A leucine on a surface helix, with a lysine and a threonine one turn away, is the landmark of this site on ribulose-phosphate 3-epimerase from Candidatus Kaiserbacteria. The binder is a 69-residue minibinder with two helices. Every structure and binding verdict here comes from computation, not experiment.

Target: MIVPAIIPKSLDDLKTKLTLLSFAPSVQIDVVDGEFVENISWPYEPKGAVTEAVPFLSNRQIEVDLMVKDQQKAAKEWQTAGAKRIVFHIEGLLDDTTSSSMLTKKNDSVLFGLAINNDTPIEKLDQFADQIDFVQMMGIATIGKQGEPFDERVLSRIAAVHSKYPNLPIGVDGAVSQTNLLSLKTAGATRFVAGSSILNADDPQAAYEQLLKITAD

Starting binder: QLLEDDEEIEKALQRIKRQFYEFLKEQGFSDEEAEKIVKNYERKYRRELRKLRRRQRREERRRRRRRRQ

The predicted pose of the binder on its target:
Amino acid sequence: MIVPAIIPKSLDDLKTKLTLLSFAPSVQIDVVDGEFVENISWPYEPKGAVTEAVPFLSNRQIEVDLMVKDQQKAAKEWQTAGAKRIVFHIEGLLDDTTSSSMLTKKNDSVLFGLAINNDTPIEKLDQFADQIDFVQMMGIATIGKQGEPFDERVLSRIAAVHSKYPNLPIGVDGAVSQTNLLSLKTAGATRFVAGSSILNADDPQAAYEQLLKITAD
Amino acid sequence: QLLEDDEEIEKALQRIKRQFYEFLKEQGFSDEEAEKIVKNYERKYRRELRKLRRRQRREERRRRRRRRQ
């Protein structure tokens, strides 16, 4: 599955990009608070309320990637807004003070995923494996912005996680493109989040369809 | 480009296979286990590449037939 990704610059930008991506049944919204990583998005800058997005989310599957310091608060807000998949970042959960309670599911209709950066040892997943519905492997070394180069380290990391947890679905986010998609699929990934390779194309729908052809059985 | 540049595909594949082996050894896989995973990756990659190339050839033939009509 190919999932276009949006880093919203504003509520209007989110609306425009959701309309542009009407051909995709699933979309990921990247939210970035400027505290977890350097970059910042709506609803943190410009400041807004997650509820303002609700009218634009109703006709597709929404995934939210929480690159934020208070992931639990953001997860509650986006679930209430209708998100069907929530991605937490393990690097925000390794502080032992509150980490085990953040992934407690309140609603069986929502899937919880755990993203992991390439510098984080994959064995850190072991303590969360029974609490999550999927893993999101990051294909870039520096998260929170589009256009970063592909980090090939992700390929062997996908294969190792798939070998250890064969029933745990693996997605990839970061630098997904026509040049690496076959390798990512072969390593064991089944969900592919693509930002700039779709949104910065001259024809986003054609770019999306080309990625689909590579993943087709 | 991905489908047409066999030399670059082979260079990338051999590089990726070396990286896999090295990482799997670091993760505590035996030589035998790591070799099996790398061999399976290469086999799957070549199978998927062949399937992709066959689909593209079929699409070219269909496009050519429509143009003759």

Residues numbered above 100 below are the target's, and the rest are the binder's. Initially, binder helix 1 lies along Ile122 and the stretch from Glu152 to Ala160, while helix 2 crosses that leucine, Leu182, and reaches Ile214. Each variant is made from and compared with the template, the best design so far.

L24V+K44G+E48M alters a leucine resting on Ala160, a lysine grazing Thr186, and a glutamate that meets Leu182 and salt-bridges Lys185. The variant is inferior by the score. Met48 lies against both partners without the charge pair, and Val24 hardly reaches Ala160. Thinner packing and a helix-loosening glycine are plausible causes.

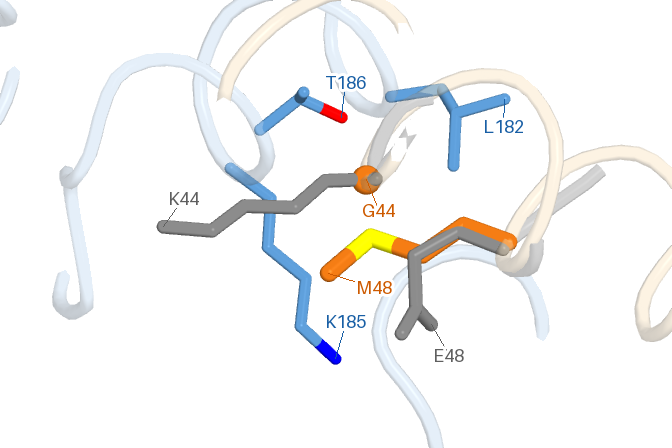
E48M and K44G near Leu182, Lys185 and Thr186, with old side chains gray, new ones orange and target residues blue. Throughout, dashed lines are the polar contacts of just the one model drawn; the text goes by what most predictions agree on, which may be fewer bonds.

F23R+F29M replaces the ring covering Ile122, Ser156, Arg157 and Ala160, plus a loop residue brushing Ser163. The modelled interaction gets weaker. Arg23 meets Arg153 instead, and although Met29 reaches Ala160, Leu24 and Gln27 lose their packing. A charged chain probably covers this patch less well than a flat ring.

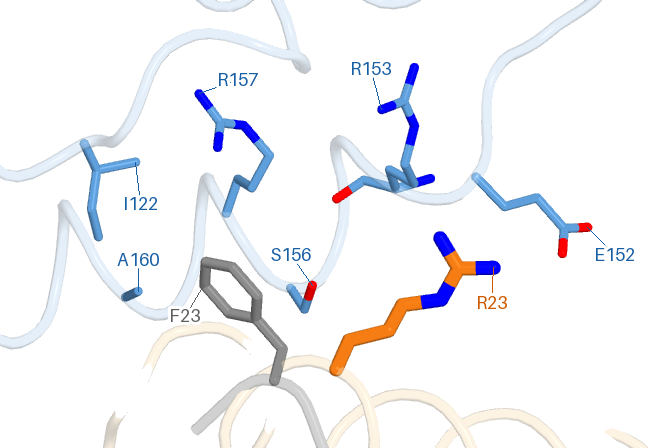
F23R among target Ile122, Arg153, Ser156, Arg157 and Ala160.

R15K+Y41R+Y45F+L49F changes the salt-bridge partner of Glu152 and the helix 2 side chains covering Leu182, Ser183, Thr186 and Ala187. The calculation strongly disfavors it. No reliable placement emerges, so contacts cannot explain why, though arginine seems a poor match for nonpolar Ala187.

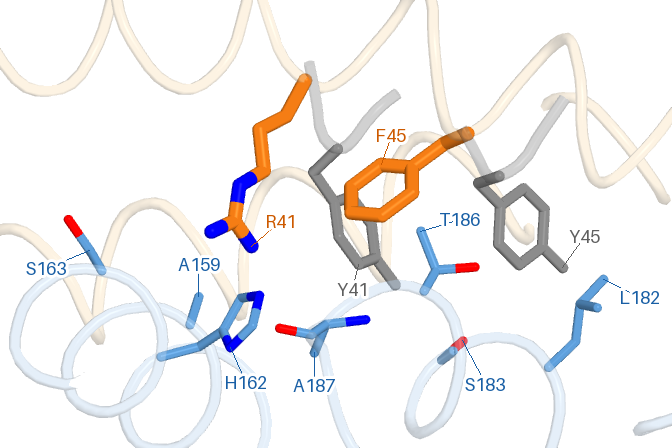
Y41R and Y45F laid onto the template's pose, near target Leu182, Ser183, Thr186 and Ala187.

In Q19Y+L52D+R55I, the old glutamine hydrogen-bonds to Glu152, the leucine sits on Ile214, and the arginine bonds to the Lys213 backbone. This variant is far inferior by the score, and its position is uncertain. Putting a carboxylate beside greasy Ile214 is one possible cost.

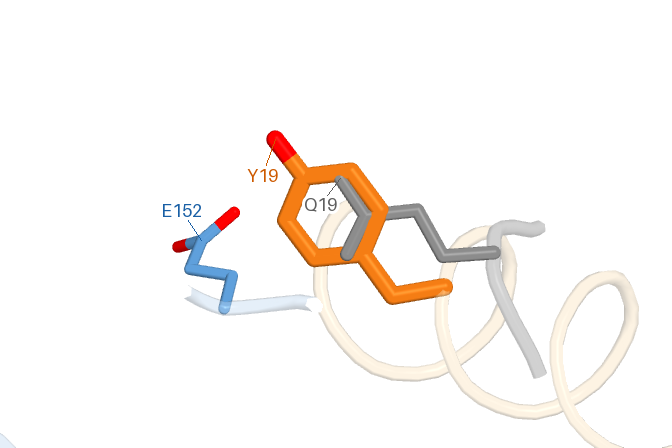
Q19Y overlaid on the template's pose beside target Glu152.

F20I+Y41F+Y45R+L52N swaps the ring on Leu155, Ser156 and Ala159, the tyrosines around Thr186, and the leucine on Ile214. The modelled interaction gets much weaker, with no dependable docking. Losing so much nonpolar surface from both helices may be responsible.

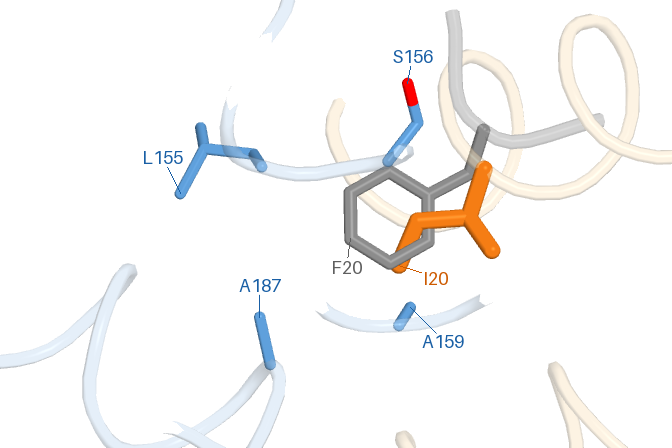
F20I with target Leu155, Ser156, Ala159 and Ala187.

I37Q+K44F involves residues that only skim Ser163 and Thr186, respectively. It is heavily disfavored by the calculation, which cannot settle on a binding mode. Such light original contacts do not account for the drop.

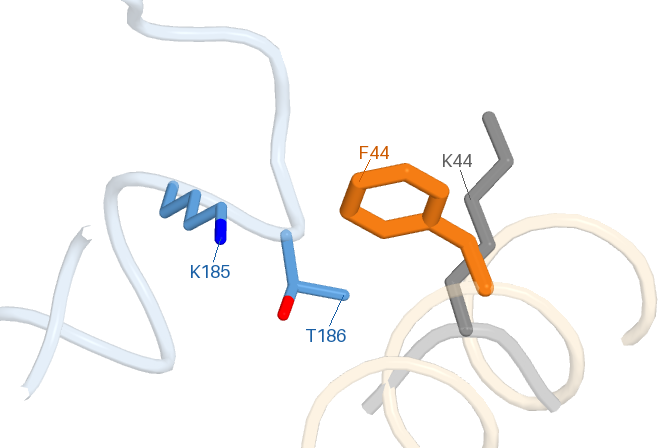
K44F superimposed on the template's pose by target Lys185 and Thr186.

E48N+L52W, still made on the starting design, changes the glutamate at Leu182 and Lys185 and the leucine on Ile214. It is superior by the score and becomes the template. Asn48 keeps Leu182 and trades the salt bridge for a hydrogen bond to Thr186. Trp52 stays on Ile214, while Arg55 gains Ala216 and a bond to the Asp217 backbone. The broad indole may cover Ile214 better, but neither substitution is tested alone.

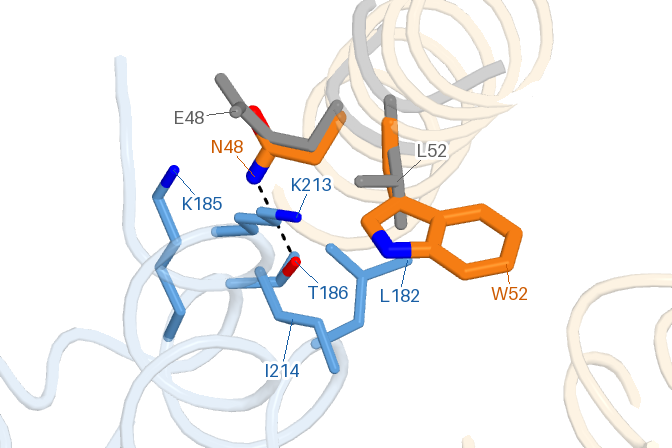
E48N and L52W facing target Leu182, Lys185, Thr186 and Ile214.

F20M+F23Y+E59D alters the ring on Leu155, Ser156 and Ala159, its neighbor on Ile122, Ser156 and Arg157, and a glutamate now paired with Lys213. The modelled interaction gets stronger, and all three substitutions carry forward. Met20 lies on Ser156 and Ala159, with a backbone hydrogen bond to Ser156. Tyr23 covers Ser156, Arg157 and Ala160 and hydrogen-bonds to Arg157, while Asp59 preserves the salt bridge. Adding polar bonds while retaining a ring may suit this partly polar surface.

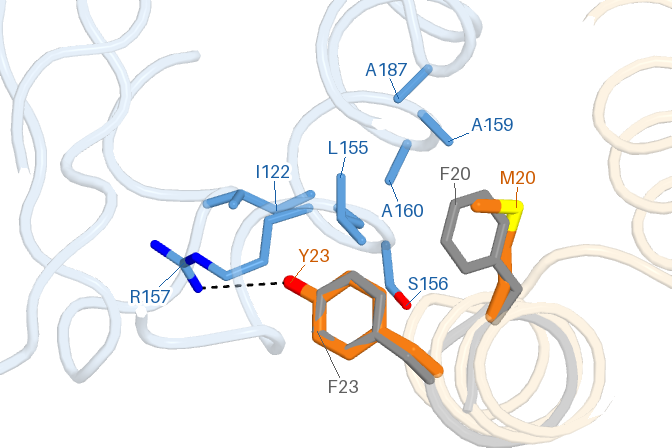
F23Y and F20M against target Ile122, Leu155, Ser156, Arg157, Ala159 and Ala160.

With Q1A+L24Y+L49F+D59I, the outgoing residues graze Gln178, touch Ala160, touch Leu182 and pair with Lys213, in that order. By the score, the result is far inferior. There is no trustworthy pose to inspect, so crowding by the new rings and the missing charge pair are only guesses.

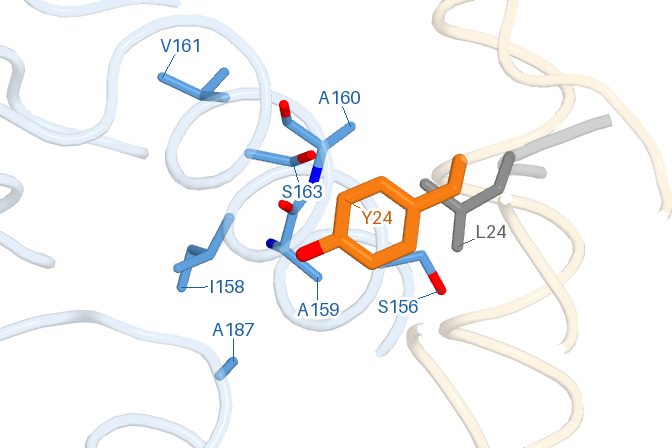
L24Y placed on the template's pose, near target Ala159, Ala160 and Ser163.

R43E+R55L+R65G replaces two arginines without lasting target contacts, along with Arg55, which holds the Lys213 backbone and leans on Ala216. The score is essentially unchanged, and the template stays. Leu55 scarcely reaches Lys213, but Lys51 bonds to the Ala216 and Asp217 backbones and Lys44 settles on Thr186, perhaps compensating.

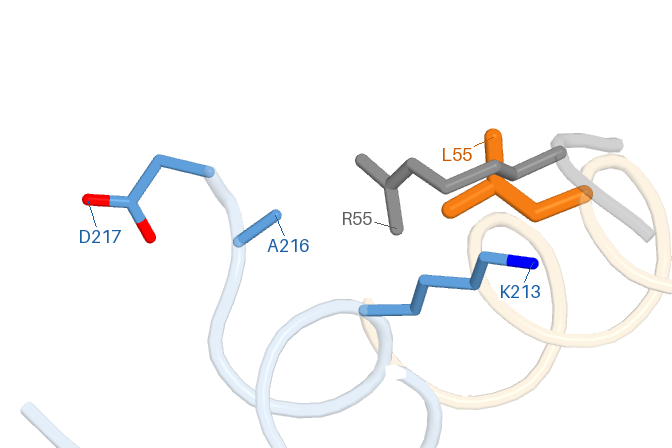
R55L beside target Lys213, Ala216 and Asp217.

Q1E+I16V+L24Y+L49F changes the glutamine skimming Gln178 and the aliphatic residues on Leu155, Ala160 and Leu182. The calculation disfavors it by a wide margin. Val16, Tyr24 and Phe49 keep those partners, and Tyr24 even bonds to the Ala160 backbone. However, Met20 loses Ala159 and its Ser156 bond, and Tyr23 loses its Arg157 bond. Added bulk may disturb the overall fit: both variants containing L24Y+L49F fare badly, although neither separates the pair.

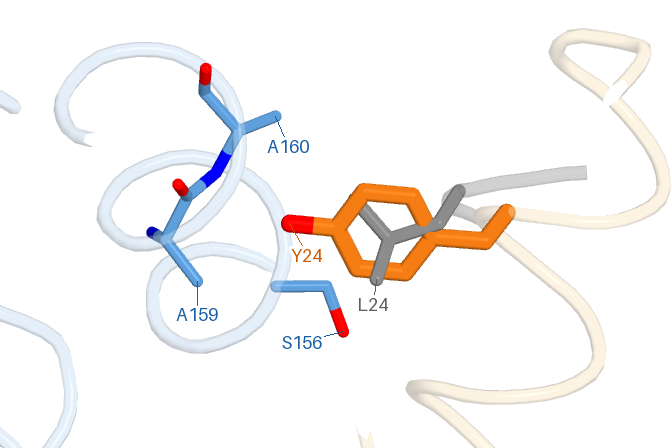
L24Y with target Ser156, Ala159 and Ala160.

L3Y+F29S+L49I exchanges two leucines on Leu182 and the loop ring now resting on Ala160 and Ser163. The modelled interaction holds about level, so none is kept. Tyr3 and Ile49 both touch Leu182, and Tyr3 bonds to the Gln178 and Thr179 backbones. Ser29 has no stable partner and Tyr45 leaves Leu182, so gains and losses may cancel.

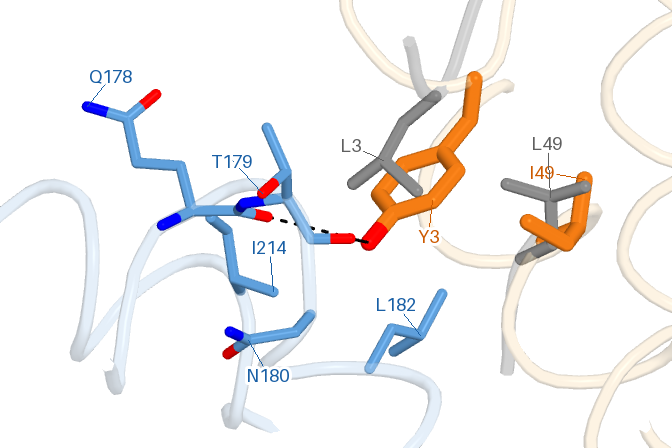
L3Y and L49I around target Gln178, Thr179 and Leu182.

Y23L+L24T+Y45R+R55E replaces the tyrosine and leucine around Ala160, the tyrosine spanning Leu182, Ser183 and Thr186, and the arginine at Lys213 and Ala216. It proves far inferior by the score. The binder shifts: Leu23 moves to Arg153, Thr24 just grazes Ser156, Arg45 retains only Thr186, and Glu55 disengages. Removing a broad ring from each helix likely unseats it.

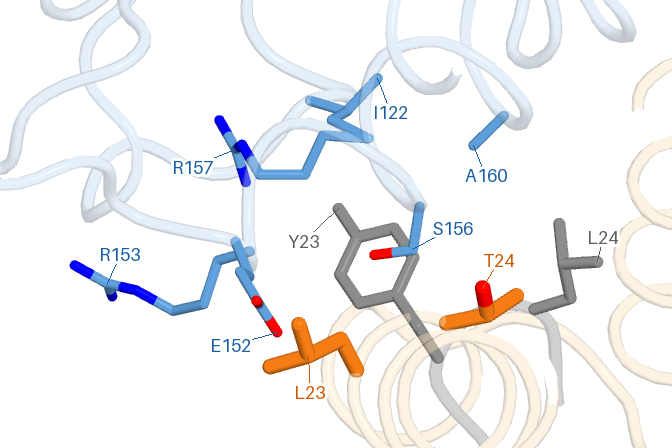
Y23L and L24T near target Arg153, Ser156, Arg157 and Ala160.

Q1S+A12L+Y41F+N48L alters the glutamine near Gln178, an alanine with no regular partner, the tyrosine on Thr186 and Ala187, and the asparagine touching Leu182 and bonded to Thr186. The calculation favors this variant, making it the template. Leu48 lies on Leu182 and Lys185, Phe41 keeps the tyrosine's partners, Leu12 brushes Glu152 and Ser183, and Ser1 is free. Leu3 gains Ile214 and Lys44 engages Thr186 and the Lys185 backbone, although Tyr23 loses its hydrogen bond. A more continuous nonpolar surface around Leu182 could explain the gain.

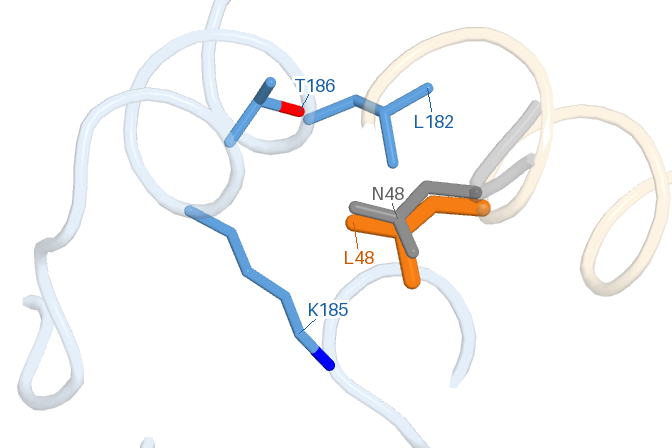
N48L against target Leu182, Lys185 and Thr186.

I16L+L24F+L48I+K51L changes the isoleucine on Leu155, the leucine on Ala160, the leucine on Leu182 and Lys185, and a lysine just reaching Asp217. The calculation shows no real preference, and the template stands. Leu16 and Ile48 keep their partners, while Leu51 has none. Phe24 spreads onto Ala159 as Met20 lets go of Ser156 and Ala159, which suggests an even trade.

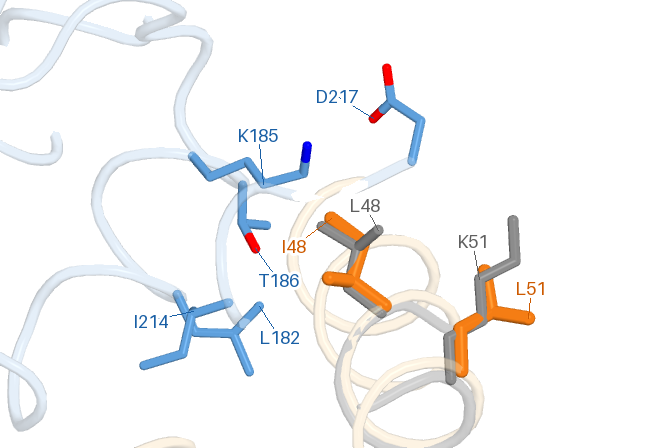
L48I and K51L with target Leu182, Lys185, Ile214 and Asp217.

The best design overall is therefore Q1S+A12L+F20M+F23Y+Y41F+E48L+L52W+E59D. It is far superior to the start by the score, and its interface is predicted with confidence.

Final binder: SLLEDDEEIEKLLQRIKRQMYEYLKEQGFSDEEAEKIVKNFERKYRRLLRKWRRRQRRDERRRRRRRRQ

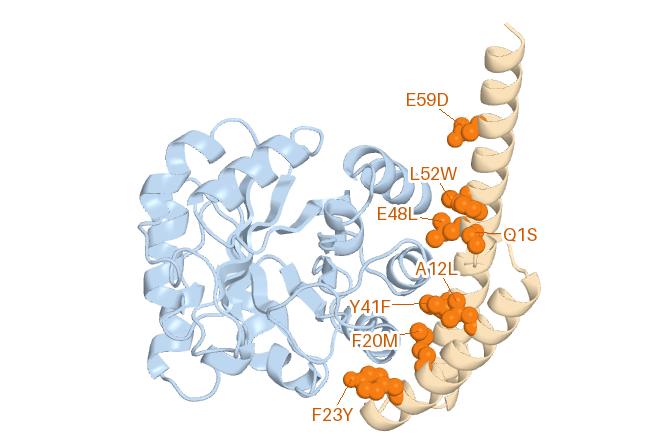
The whole final complex, with the target pale blue, the binder pale orange and side chains that differ from the start as orange spheres.

Because substitutions always come in groups, the preferences at single positions are inferences. On helix 1, the predictions favor an aromatic at 23 over Ile122, Ser156, Arg157 and Ala160, flanked by nonpolar residues at 16, 20 and 24, with Arg15 and Gln19 retained opposite Glu152. On helix 2, they favor rings at 41 and 45 around Thr186, aliphatic chains at 48 and 49 against Leu182, and tryptophan at 52 on Ile214. An acid at 59 pairs with Lys213, whereas the Lys185 salt bridge and Arg55 look replaceable.

The predictions disfavor combinations that put arginine in place of the rings at 23, 41 or 45, a small polar residue at 52, valine or threonine at 24, or Tyr24 together with Phe49. They also warrant caution with Ile37 and Lys44, however light their starting contacts appear.